# A nanobody against the strand face of a Halorussus DUF2249 protein

The binder covers a surface built mostly from β-strands on a DUF2249 domain-containing protein from Halorussus. Threonines and aliphatic side chains lie there alongside charged residues.

Target sequence: MTGQTLDLRDVPPPERHPKVFDAFDELDSGEALTLVNDHDPKPLYYQMRTEVESFDADEYVVDKIGPDQFIATLRKE

Starting nanobody (VHH): EVQLVESGGGVVQPGGSLRLSCVASRINIRGLLMAWYRQTPGNQRDWLATILGNGRASYADSVKGRFTVSRDNAKNTVYLQMNSLRPEDTALYYCRDFANNYWGQGTLVTVSS

Computed backbone of the complex, before any changes:
């Protein structure tokens, strides 16, 4: 996987948030991490907003494109 | 300015095949999640296929087994191979870059005798 897209659908649920945090930490300023998830990643958004200073919460975007497919964009300040 | 340009649309008979291309400029698609949608008049754009940076693809049930999405990062291009075309596949086909929310202008596919 390149460093800009992370597909969480194959990741066991307890490992998902840590994988996102690790991948996000590797971004350079201004870059974005695109997530594919089988559920609305709202809990992840709130955790990032609370815990990650470099997370640009105002730029957060989520699209539901199917019953089990959500795509979220997390941008680093 | 970033542009996505779709091409390859045209008129084809039922059962025929077409290959659509989406060429990106002013953005490198390597690592980006790209998608194909289609739209008929008066309706919302319908998702068809998604391809991840690593090449993993997902398809809507309506096109699974008939359409194949692929990418050529060296040419900065995403493809949609459409086989076994049906009249209901007649639509304007769009390419999308999710991370930056860019859309192409669309390429028209008409499946008709």
């Amino acid at each position: 996987m390149t460093g800009q897209t992370l597909d969480l659908r194959d990741v066991p649920p307890p490992e998902r948030h840590p994988k996102v945090f690790d991948a996000f930490d590797e971004l350079d300023s201004g870059e974005a991490l695109t997530l594919v998830n089988d559920h609305d990643p709202k809990p992840l958004y709130y955790q990032m907003r609370t815990e990650v200073e470099s997370f640009d919460a105002d730029e957060y975007v989520v699209d539901k494109i199917g019953p089990d497919q959500f795509i979220a964009t997390l941008r680093k300040e | 300015e970033v542009q996505l340009v779709e091409s390859g649309g045209g008129v084809v008979q039922p059962g025929g095949s077409l290959r659509l291309s989406c060429v990106a400029s002013r953005i490198n698609i390597r690592g980006l999640l790209m998608a194909w949608y289609r739209q008929t008049p008066g309706n919302q754009r319908d998702w068809l296929a998604t391809i991840l940076g690593n090449g993993r693809a997902s398809y809507a049930d309506s096109v699974k087994g008939r359409f194949t999405v692929s990418r050529d990062n060296a040419k900065n291009t995403v493809y949609l191979q459409m086989n076994s075309l049906r009249p209901e596949d007649t639509a304007l086909y769009y390419c999308r870059d999710f991370a930056n929310n860019y859309w192409g202008q669309g390429t028209l596919v008409t499946v008709s005798s």

Residues are numbered sequentially along each chain, not by an antibody scheme, and belong to the binder unless marked as the target's. All structures and binding outcomes are computed predictions, not measurements.

At the start, the backbone of G31 in CDR1 hydrogen-bonds to target T5, and L33 rests on target T34 and I71. Framework W47 covers target I65. In CDR2, L52 lies against target D7, while R56 forms salt bridges with target D7 and D10, close to the like charge of target R9. In CDR3, R96 pairs with target D63, and F98 contacts target D63, I65 and I71. Each mutant is made from the incumbent, the best design so far.

## CDR2 and the charged patch

The L52I mutant is compared with the starting design, and its predicted binding is equivalent. Isoleucine keeps the contact with target D7 and also reaches target T5, but moving the side chain's branch point brings no evident benefit. L52 stays.

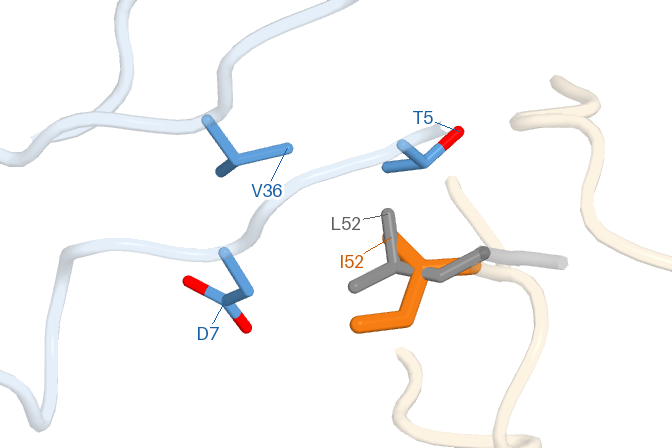
L52I beside target T5, D7 and V36, with the old side chain gray, the new one orange and target residues blue. The close-ups each come from a single predicted structure, whose polar contacts are dashed; a bond that most other predictions lack is treated as absent in the text.

If S58D is tested, it should come out ahead of the incumbent. Serine at this CDR2 position only grazes target R9 and Q69, whereas aspartate forms a salt bridge with the arginine and sits against the glutamine. L52 also gains contact with target V36. Charge pairing is the likely source of the gain, and S58D is carried forward.

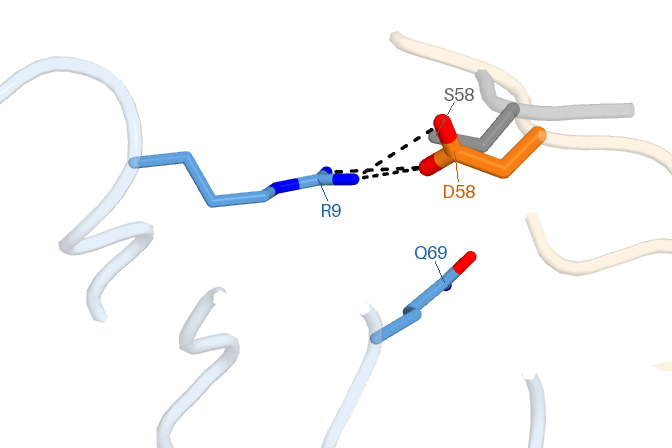
S58D with target R9 and Q69.

## Charged and nonpolar contacts of CDR2 and CDR3

With R56A/F98W, the binder is predicted to underperform the incumbent by a wide margin. No reliable bound arrangement emerges. Alanine cannot make the R56 salt bridges to target D7 and D10, and tryptophan may be too large where F98 meets target D63 and I71. Their effects cannot be separated, and neither change is kept.

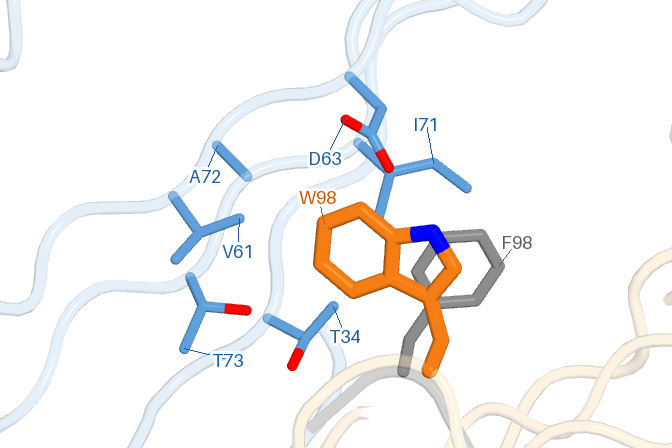
The F98W change among target T34, V61, D63, I71, A72 and T73.

For this binder, R56E is expected to hinder binding. The salt bridges to target D7 and D10 give way to a negative charge beside target D7, which probably repels it. L52 also loses touch with target T5 and V36, and a new hydrogen bond from D58 to target Q69 does not compensate. R56 stays.

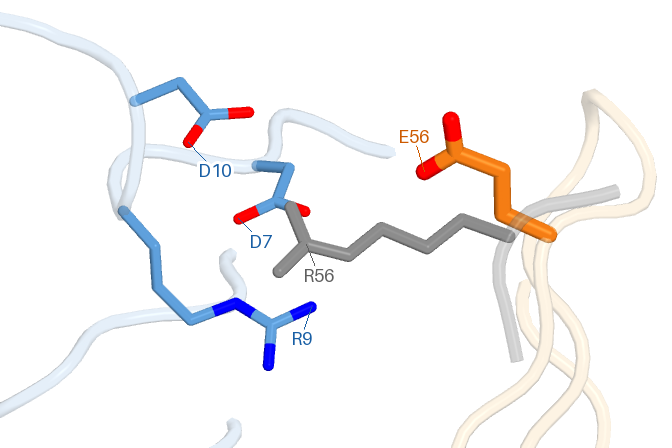
R56E near target D7, R9 and D10.

Set against the incumbent, R56N/R96K is judged equivalent in modelled binding. Lysine preserves the CDR3 salt bridge to target D63, but asparagine makes no lasting contact. The F98 backbone gains a hydrogen bond to target T73, while L52 leaves target V36. The R56 salt bridges thus appear dispensable, at least alongside K96. The incumbent stands.

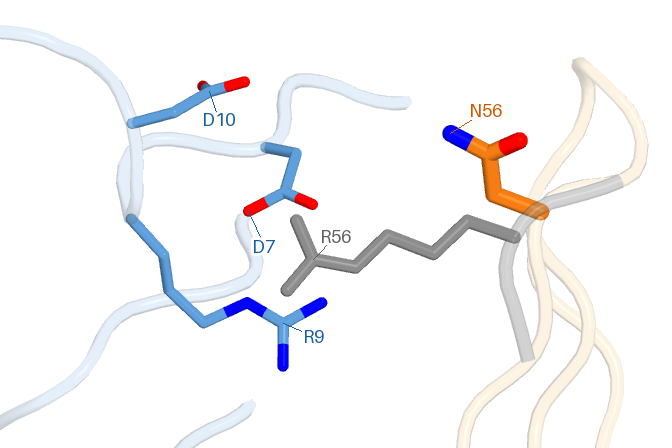
The R56N change near target D7, R9 and D10.

L52F should come out level with the incumbent if tested. The ring touches target T5, D7 and V36 just as leucine does, suggesting room for bulk but no reward for it. The F98 backbone bonds to target T73, while contacts from D58 to target Q69 and from F98 to target D63 lapse. Leucine is retained.

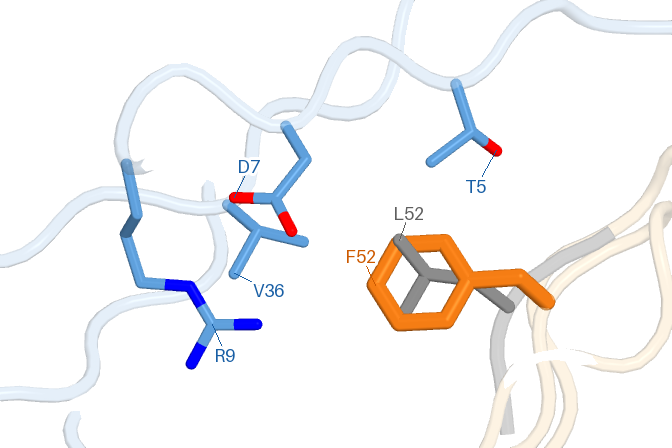
L52F with target T5, D7, R9 and V36.

Assessed with R56Y, the binder underperforms the incumbent in the prediction. Tyrosine merely brushes target D7 and R9, and the salt bridges are gone. Since the asparagine mutant loses them too and holds level, lost charge may be only part of the reason, with the rigid ring perhaps a poor fit for this patch. The change is dropped.

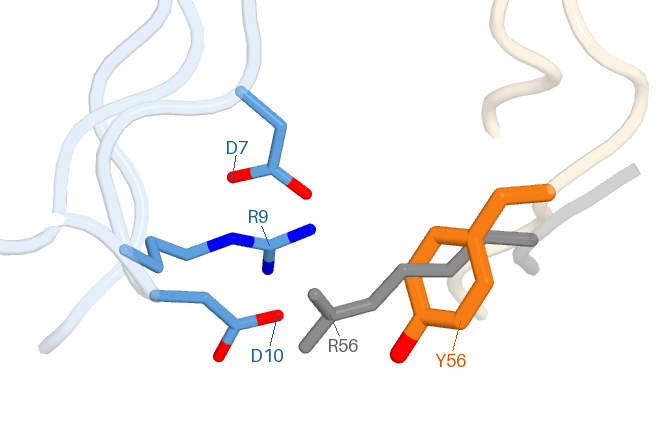
R56Y beside target D7, R9 and D10.

A99L in CDR3 is predicted to be binding-neutral. The backbone hydrogen bond to target R75 persists, and leucine adds contact with target G3 and A32. However, L33 slips off target T34 and L52 off target T5, so gains and losses may cancel. A99 stays.

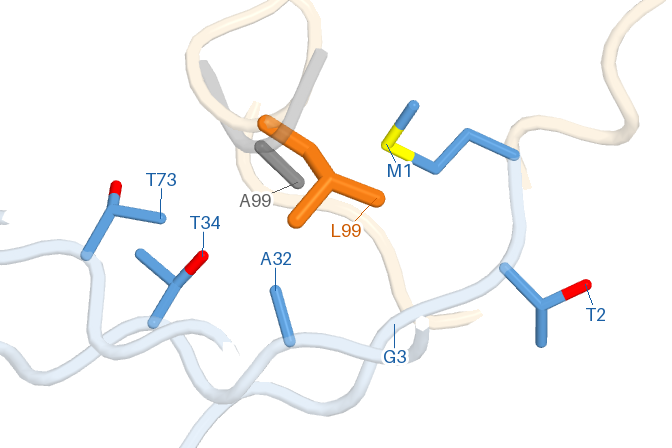
A99L among target M1, T2, G3, A32, T34 and T73.

## The positions facing target R9 and D63

The D58W mutant is weighed against the incumbent, and its computed binding is far worse. Aspartate pairs with target R9 and leans on target Q69, whereas with tryptophan the binder cannot be placed reliably. A large neutral ring offers the arginine no countercharge and may crowd the site. It is not kept.

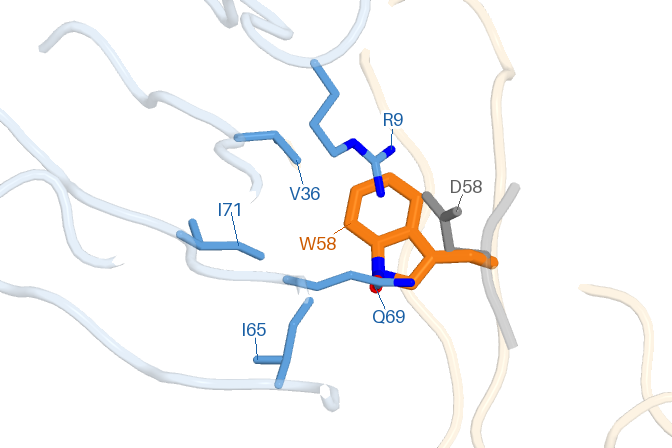
D58W with target R9, V36, I65, Q69 and I71.

If D58G is tested, it should fall behind the incumbent. Glycine has no side chain to reach target R9 or Q69 and makes no stable contact. Because it adds no bulk, the loss supports a contribution from the aspartate itself, though extra backbone flexibility may also matter. D58 stays.

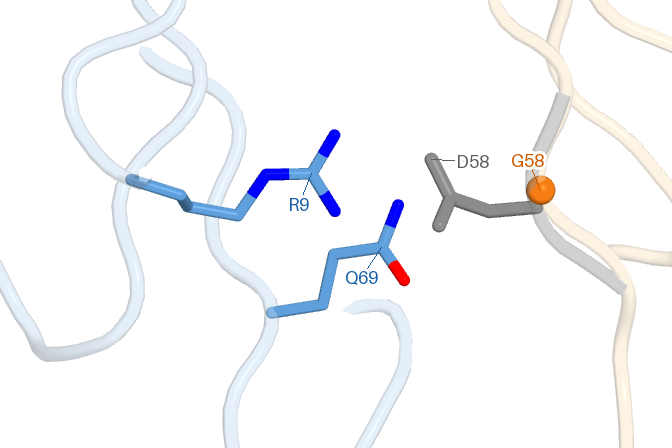
D58G beside target R9 and Q69.

With D58L, the binder is expected to underperform the incumbent severely. Leucine branches like aspartate but cannot form the salt bridge to target R9, and the modelled complex becomes uncertain. Across this position, small neutral residues seem to forfeit a useful charge pair, while larger hydrophobic ones seem to disturb the polar site as well. Aspartate is again retained.

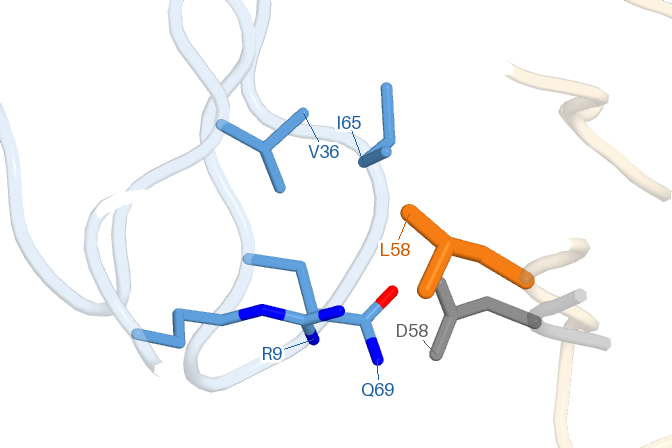
D58L with target R9, V36, I65 and Q69.

For this binder, R96E is predicted to hinder binding. The arginine pairs with target D63, and the mutant gives no dependable geometry to inspect. Repulsion between carboxylates is a reasonable inference, consistent with lysine keeping the bridge in the earlier double mutant. R96 stays.

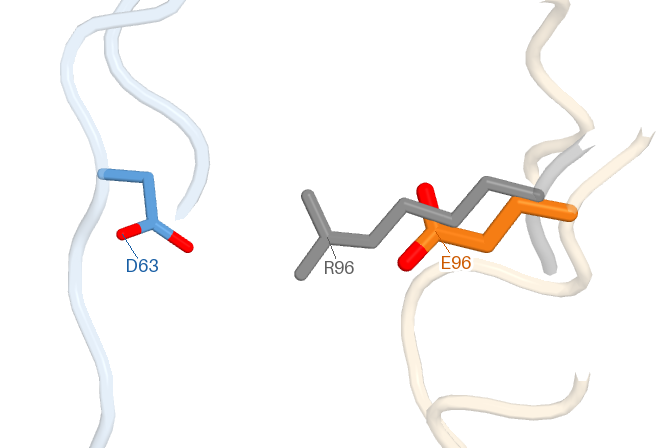
R96E opposite target D63.

## The loops over the target's strands

Compared with the incumbent, L32H/F98Y is judged better in predicted binding. In CDR1, histidine touches target G3 as leucine did. In CDR3, tyrosine stays on target I71, leaves target D63 and gains a backbone hydrogen bond to target T73. That bond also appears in neutral mutants, so the contacts do not clearly explain the gain, and this mutant alone cannot assign it to either change. Both are carried forward.

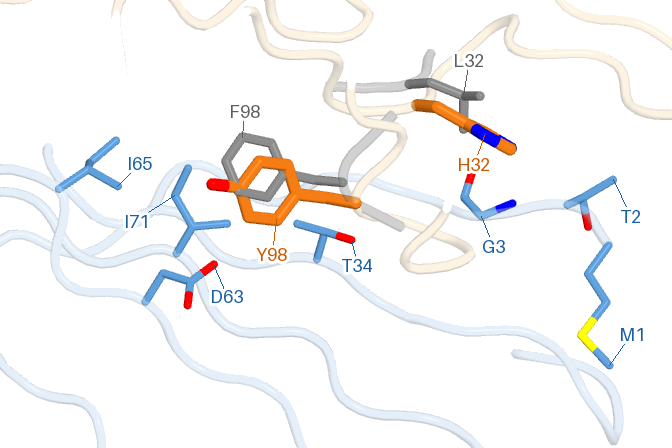
L32H/F98Y with target M1, T2, G3, T34, D63, I65 and I71.

If tested, L33N should finish far behind the incumbent. This CDR1 leucine lies across target T5, T34 and I71, and with asparagine the binder has no trustworthy placement. The side chains are similar in size, so the likely problem is a polar amide facing the methyl groups of threonine and isoleucine. L33 stays.

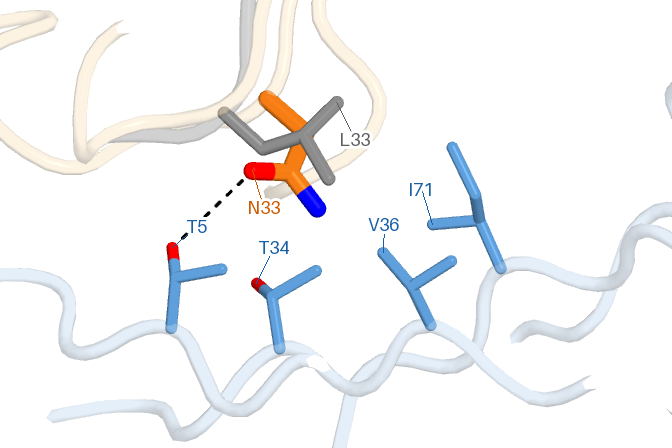
L33N over target T5, T34, V36 and I71.

Assessed with G53P, the binder is predicted to outperform the incumbent by a large margin. Glycine at this CDR2 position has no consistent contact, while the proline ring rests on target T5. Its neighbours rearrange: L33 trades target T5 for target V36, and L52 releases both. Proline restricts the backbone, so it may hold the loop in a suitable shape as well as add nonpolar contact. G53P joins the incumbent.

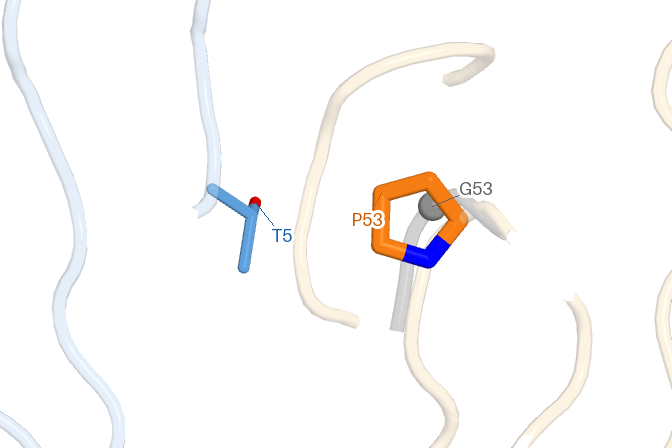
G53P beside target T5.

For this binder, the reversion H32L is computed to be binding-neutral. Either side chain lies against target G3. This points to F98Y as the likelier source of the earlier joint gain, although the comparison now includes P53. H32 is retained.

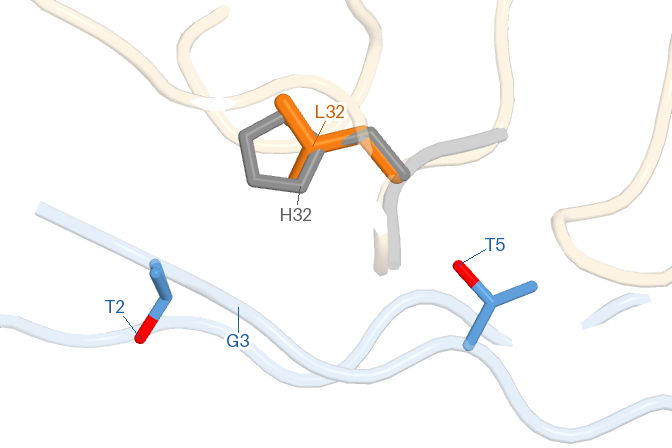
H32L with target T2, G3 and T5.

## The whole interface

The best design carries L32H/G53P/S58D/F98Y. It is predicted to bind far better than the start, and its interface is modelled with confidence.

Final sequence: EVQLVESGGGVVQPGGSLRLSCVASRINIRGHLMAWYRQTPGNQRDWLATILPNGRADYADSVKGRFTVSRDNAKNTVYLQMNSLRPEDTALYYCRDYANNYWGQGTLVTVSS

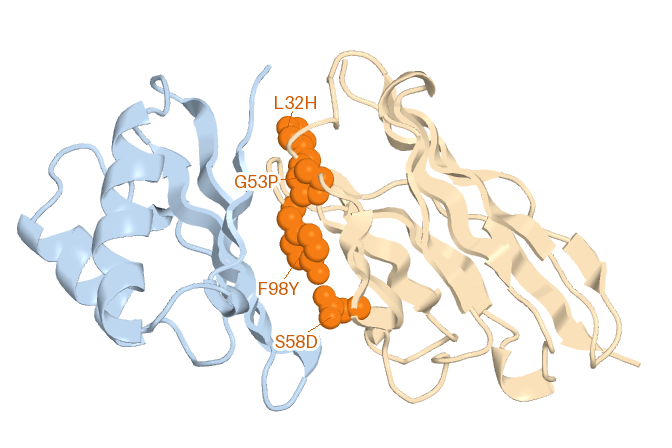
The final complex, with the target pale blue, the binder pale orange and side chains that differ from the start as orange spheres.

The predictions favor nonpolar cover for the target's strands: leucine at 33 over target T34, V36 and I71, proline at 53 on target T5, and an aromatic ring at 98, probably best as tyrosine, on target I71. W47 lies on target I65 and Q69, and T50 hydrogen-bonds to target Q69, though neither is varied here. Backbone hydrogen bonds link G31 and L33 to target T5, and A99 to target R75.

Around these contacts they favor complementary charges: aspartate at 58 for target R9, and a positive side chain at 96 for target D63. Arginine at 56 suits target D7 and D10, although asparagine is tolerated together with K96. Positions 32, 52 and 99 accept the alternatives tried with little predicted effect.

The predictions disfavor glutamate at 56 or 96, tyrosine at 56, glycine or bulky hydrophobic residues at 58, a polar amide at 33, and the combination R56A/F98W.